# A nanobody against a Shewanella DUF306 protein

The target, a DUF306 domain-containing protein from Shewanella, or possibly one domain of it: MSVKSFLIATTFFALSACQSTAEPEFLEIELTGTWHIEVIAGHPVIDYSPAQLIFSPEGKLSGNNSCNSFFGEYSLQGSSITLSPEGSTMKACVDALMDQEQRVMTAMPRVISGQIVKSQLVLKDANGKTQFVLSKL

The starting nanobody: QVQLQESGGGLVQAGGSLRLSCAASGSISKILRMGWYRQAPGKLRELVAAIVNLGYTYYADSVKGRFTISRDNAKNTVYLQMNSLKAEDTAVYYCNAIVLRSSRGRDYWGQGTQVTVSS

The site combined a strand surface (target Glu73, Ser75, Thr82 and Ser84 to Gly87) with a helical patch (Met105, Thr106, Pro109 and Arg110). The nanobody's CDR1 and CDR3 loops met the strands, while CDR2 bridged both regions. Numbering runs sequentially along each chain, not by an antibody scheme. All structures and effects came from prediction and may not reflect real binding.

## 1. Positions 53 and 98

With asparagine 53 to arginine and isoleucine 98 to leucine, predicted binding suffered badly. In CDR2, Asn53 had only grazed target Ser84 to Glu86, while Ile98 in CDR3 had rested on target Thr82. The mutant had no reliable pose, leaving either added bulk or altered branching as a possible cause.

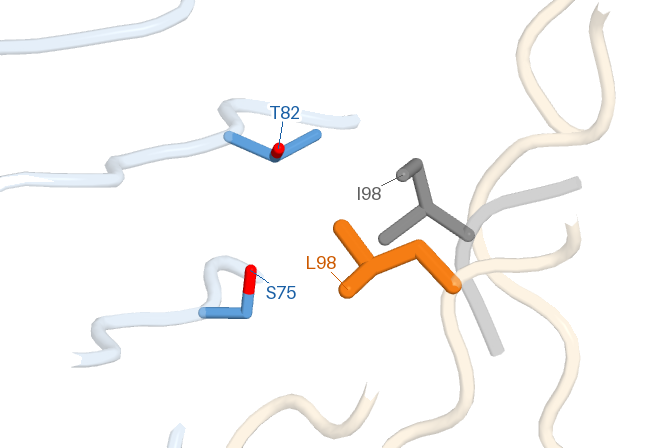
Isoleucine 98 to leucine near target Ser75 and Thr82, with the old side chain gray, the new orange and the target blue. Each close-up shows one of several predicted models, with close polar atoms joined by dashes; only those that persist from model to model count as bonds in the text.

## 2. Positions 33 and 54

When arginine 33 to asparagine and leucine 54 to arginine were made, modelled recognition deteriorated sharply. Arg33 in CDR1 had made little contact. Leu54 had lain against target Pro85, Glu86 and Gly87, sharing a backbone hydrogen bond with Pro85. Arginine might have suited that surface poorly, but no dependable complex emerged to show it.

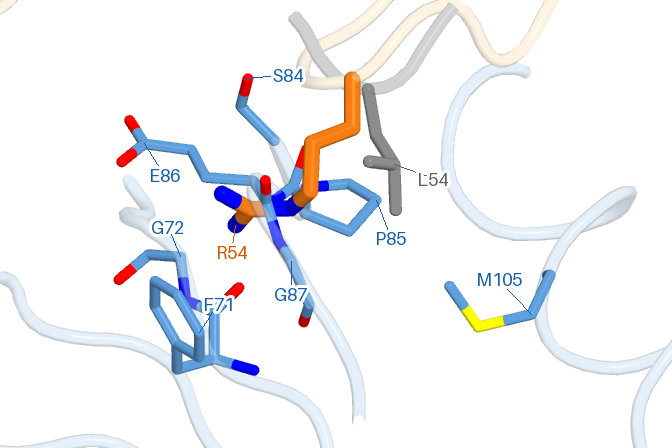
Leucine 54 to arginine, overlaid on the earlier pose, near target Pro85, Glu86 and Gly87.

## 3. Positions 30 and 32

Predicted affinity following lysine 30 to arginine and leucine 32 to threonine turned out far lower. In CDR1, Lys30 had formed salt bridges with target Glu73 and Glu86, and Leu32 had covered target Thr82 and Ser84. Arginine kept the charge, but placement became uncertain, perhaps through its different geometry or threonine's smaller nonpolar surface.

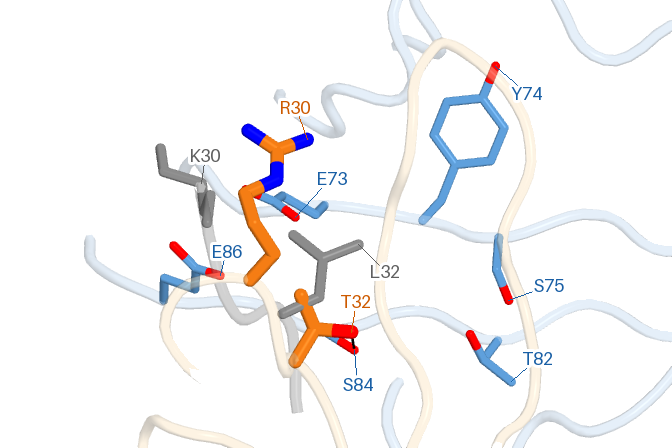
Lysine 30 to arginine and leucine 32 to threonine near target Glu73, Thr82, Ser84 and Glu86.

## 4. Positions 54 and 58

For the leucine 54 to histidine and tyrosine 58 to glutamine mutant, the interface was predicted to bind much worse. Both CDR2 swaps made packing residues more polar: Leu54 beside target Pro85, and Tyr58 against target Arg110. Without a trustworthy pose, their effects could not be separated.

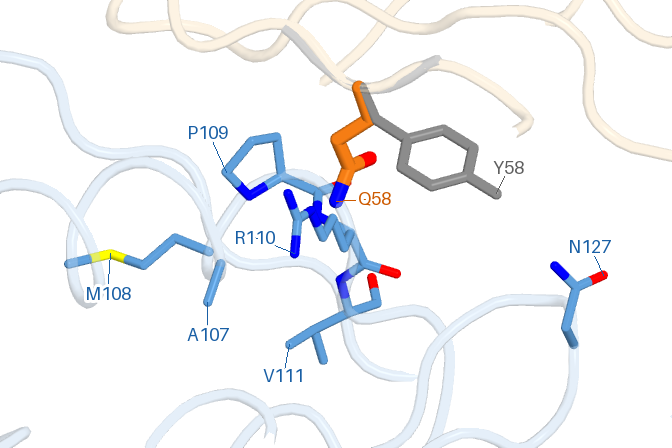
Tyrosine 58 to glutamine, overlaid on the earlier pose, near target Pro109 and Arg110.

## 5. Positions 54 and 56

With leucine 54 to isoleucine and tyrosine 56 to phenylalanine, computed binding suffered severely. Tyr56 in CDR2 had leaned on target Met105, Thr106 and Pro109. Both swaps were conservative, moving a branch point and removing a hydroxyl, and the earlier contacts did not explain why the pose became unreliable.

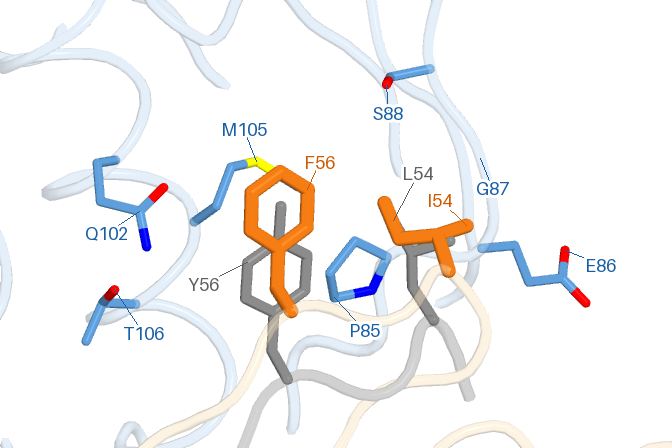
Leucine 54 to isoleucine and tyrosine 56 to phenylalanine near target Pro85, Glu86 and Met105.

## 6. Positions 56 and 57

When tyrosine 56 to asparagine and threonine 57 to isoleucine were made, predicted recognition deteriorated greatly, leaving no settled complex. Thr57 had merely brushed target Thr106 and Pro109. A small amide plausibly could not replace the Tyr56 ring against target methionine and proline, though the bulkier isoleucine might also have interfered.

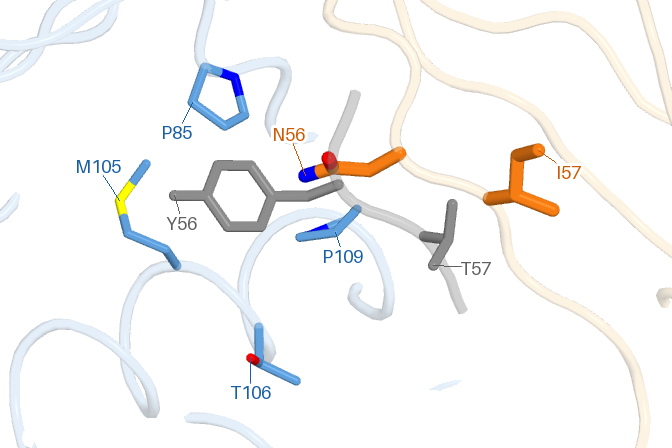
Tyrosine 56 to asparagine and threonine 57 to isoleucine near target Met105, Thr106 and Pro109.

## 7. Positions 56 and 105

Expected affinity following tyrosine 56 to leucine and glycine 105 to histidine turned out much lower, with the binding mode unresolved. Leucine offered the target helix a nonpolar surface but no flat ring. Binder Gly105 had skimmed target Ser75 and Gln77, and adding a side chain might have constrained CDR3.

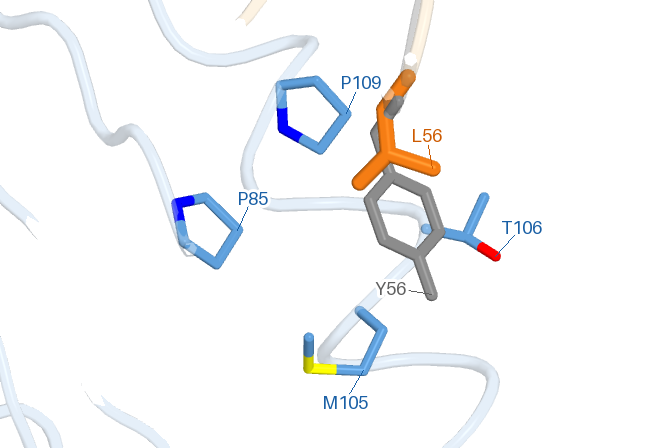
Tyrosine 56 to leucine near target Pro85, Met105 and Pro109.

## 8. Positions 32 and 58

For the leucine 32 to tyrosine and tyrosine 58 to lysine mutant, the modelled interface bound far worse and had no credible pose. A ring at 32 might have crowded target Thr82 and Ser84, while lysine at 58 risked repulsion from target Arg110.

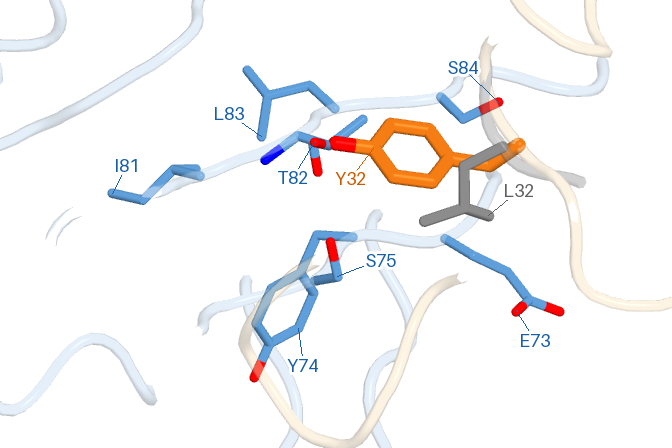
Leucine 32 to tyrosine, overlaid on the earlier pose, near target Thr82 and Ser84.

## 9. Positions 32 and 54

With leucine 32 to phenylalanine and leucine 54 to glycine, predicted binding suffered heavily. The swaps enlarged the side chain facing target Thr82 and removed the one beside target Pro85. No firm placement resulted. A second ring faring poorly at 32 suggested limited room there, without proving it.

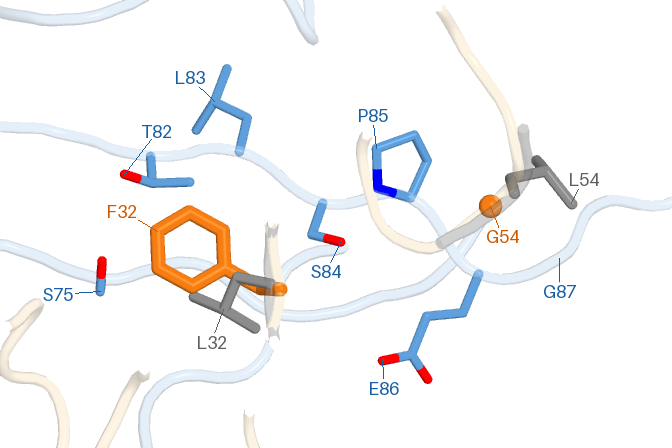
Leucine 32 to phenylalanine and leucine 54 to glycine, overlaid on the earlier pose, near target Thr82, Ser84 and Pro85.

## 10. Positions 57 and 100

When threonine 57 to alanine and leucine 100 to lysine were made, predicted recognition improved. In CDR3, Leu100 had lain against target Glu73 and Ser75. Lys100 formed a salt bridge with Glu73 and hydrogen bonds to the backbone of target Glu58 and Gly59, despite the like charge of target Lys60 nearby.

Ala57 stayed peripheral, and Asn53 gained a backbone hydrogen bond with target Ser84. An amine plausibly suited this polar patch better than leucine, although neither swap was tested alone. Both entered the parent sequence.

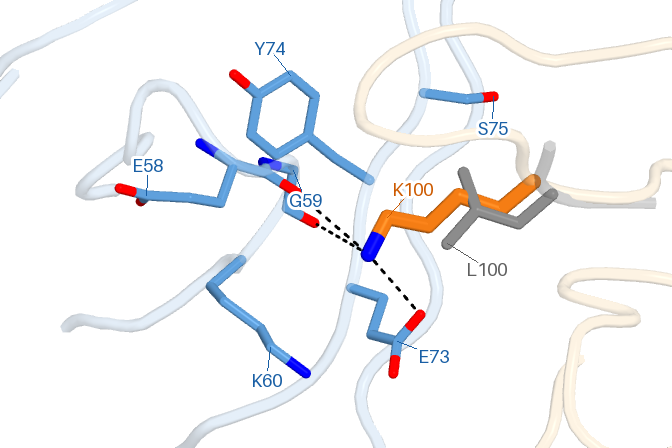
Leucine 100 to lysine near target Glu58, Gly59, Lys60 and Glu73.

## 11. Positions 56 and 105

Computed affinity following tyrosine 56 to glutamate and glycine 105 to tyrosine turned out far below that of the new parent sequence. No convincing complex formed. A carboxylate seemed ill suited to target Met105 and Pro109, and tyrosine might have crowded CDR3 near target Ser75 to Gln77.

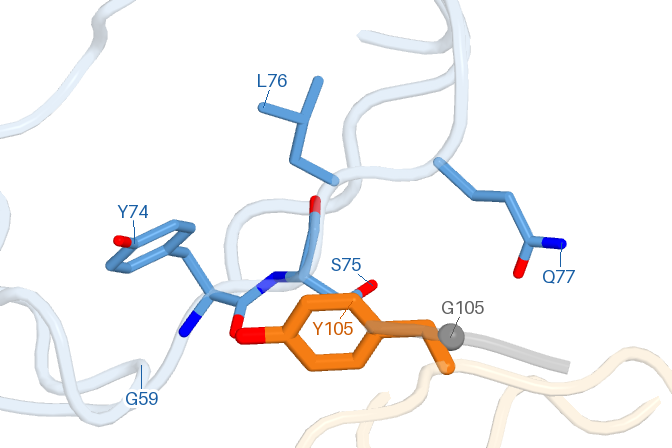
Glycine 105 to tyrosine, overlaid on the earlier pose, near target Ser75, Leu76 and Gln77.

## 12. Positions 54 and 56

For the leucine 54 to glycine and tyrosine 56 to phenylalanine mutant, the interface was predicted to bind about as well as before. Gly54 lost the side-chain packing but kept the backbone hydrogen bond with target Pro85. Phe56 retained target Met105 and exchanged Thr106 and Pro109 for Pro85. Lys100 gained contact with target Tyr74 but lost its bond to Gly59, and Asn53 lost its bond to target Ser84.

In this background, then, the Leu54 side chain and Tyr56 hydroxyl appeared dispensable together, although each swap had featured in a much poorer mutant. The parent sequence was retained.

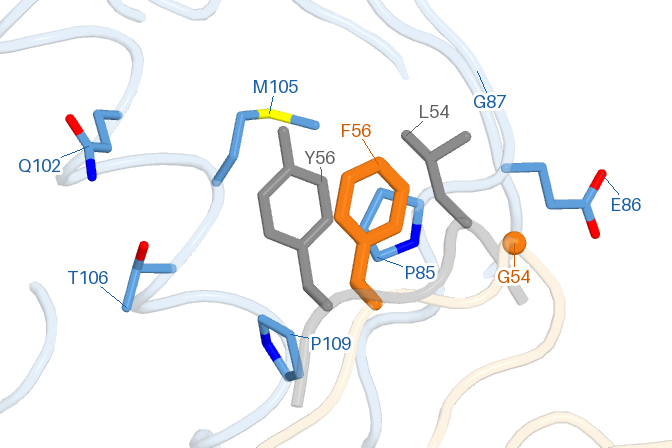
Leucine 54 to glycine and tyrosine 56 to phenylalanine near target Pro85, Met105 and Pro109.

## 13. Positions 103 and 105

With serine 103 to aspartate and glycine 105 to serine, predicted binding suffered. Ser103 had shared a backbone hydrogen bond with target Leu76, whereas Asp103 held no stable contact and Ser105 remained marginal. Lys100 gained a bond to the backbone of target Tyr74, while Leu32 lost contact with that residue. Repulsion from target Glu58 or reduced flexibility might have shifted CDR3.

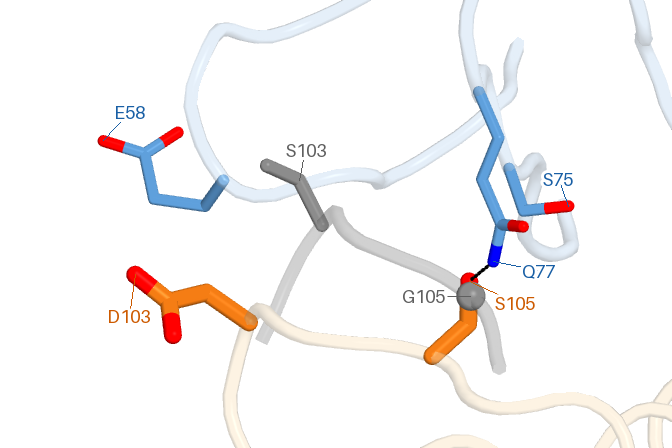
Serine 103 to aspartate and glycine 105 to serine, with the old binder overlaid on the new pose, near target Glu58, Ser75 and Gln77.

## 14. Positions 58 and 100

When tyrosine 58 to phenylalanine and lysine 100 to arginine were made, modelled recognition deteriorated steeply, leaving the pose in doubt. The swaps kept a ring for target Arg110 and a positive charge for target Glu73. The broader guanidinium might have fitted poorly beside target Gly59 and Lys60, but the contacts gave no clear explanation.

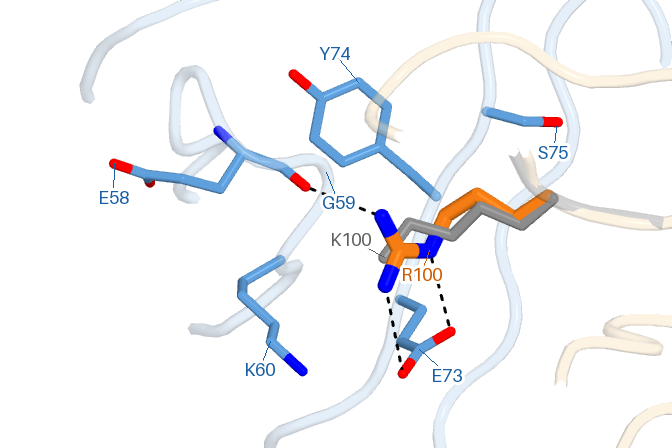
Lysine 100 to arginine near target Gly59, Lys60 and Glu73.

## 15. Positions 32 and 56

Predicted affinity following leucine 32 to tyrosine and tyrosine 56 to histidine turned out much lower, with no secure placement. In the parent sequence, Leu32 nestled among target Glu73, Tyr74, Ser75, Thr82 and Ser84, probably a tight space for a ring. Histidine offered target Met105 a smaller, more polar partner.

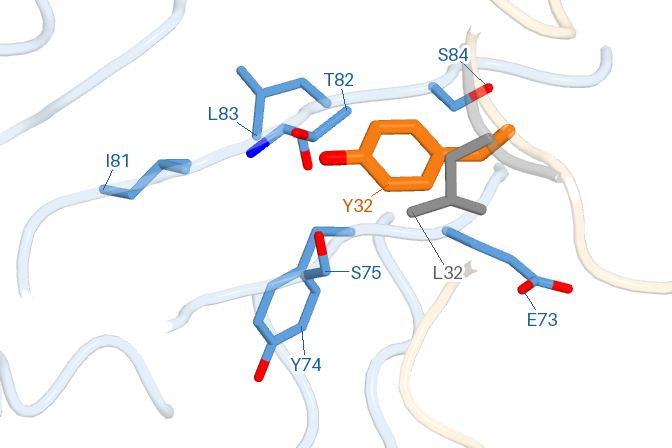
Leucine 32 to tyrosine, overlaid on the earlier pose, near target Glu73, Tyr74, Thr82 and Ser84.

## 16. Positions 58 and 100

For the tyrosine 58 to glycine and lysine 100 to serine mutant, the interface was predicted to bind better. Gly58 only grazed target Arg110, and Ser100 gave up the lysine's salt bridge and hydrogen bonds. Leu32 lost target Tyr74 and Ser75, and Asn53 its bond to target Ser84.

In exchange, Arg33 hydrogen-bonded to the backbone of target Val111, while framework Tyr37 and Leu47 met target Ala126 and Arg110, respectively. Removing bulk possibly let the nanobody settle closer on that side, though neither swap could be credited alone. Both were kept.

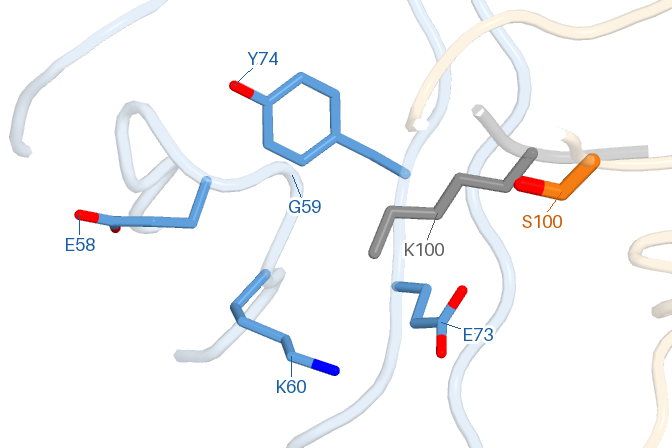
Lysine 100 to serine near target Glu58, Gly59, Lys60 and Glu73.

## What the target wants

Mutant 16 was the best overall, with a confidently modelled interface and far better predicted binding than the start. It carried threonine 57 to alanine, tyrosine 58 to glycine and leucine 100 to serine.

Final sequence: QVQLQESGGGLVQAGGSLRLSCAASGSISKILRMGWYRQAPGKLRELVAAIVNLGYAGYADSVKGRFTISRDNAKNTVYLQMNSLKAEDTAVYYCNAIVSRSSRGRDYWGQGTQVTVSS

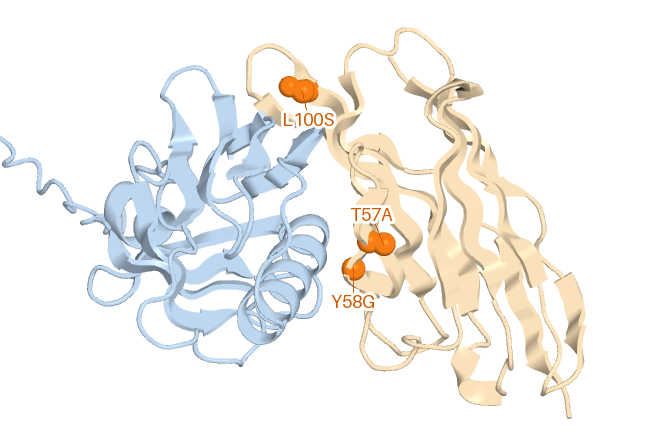
The final complex, with the target pale blue, the binder pale orange and side chains differing from the start as orange spheres.

Since all swaps came in pairs, preferences at single positions remained inferences. On the strands, the predictions favored Lys30 between target Glu73 and Glu86, with Leu32 and Ile98 over target Thr82. They also favored backbone bonds from position 54 to target Pro85 and from Ser103 to target Leu76.

On the helical side, they favored tyrosine or phenylalanine at 56 against target Met105, small nonpolar Ala50 and Val52 against target Pro109, and Arg33 bonding to the nearby target backbone. Untested salt bridges joined Asp61 to target Lys129 and Arg104 to target Glu28.

Small residues at 57, 58 and 100 made the best combination, even at the cost of a salt bridge. The predictions argued against rings or threonine at 32, small, aliphatic or charged replacements at 56, arginine at 100, aspartate at 103 and side chains in place of binder Gly105.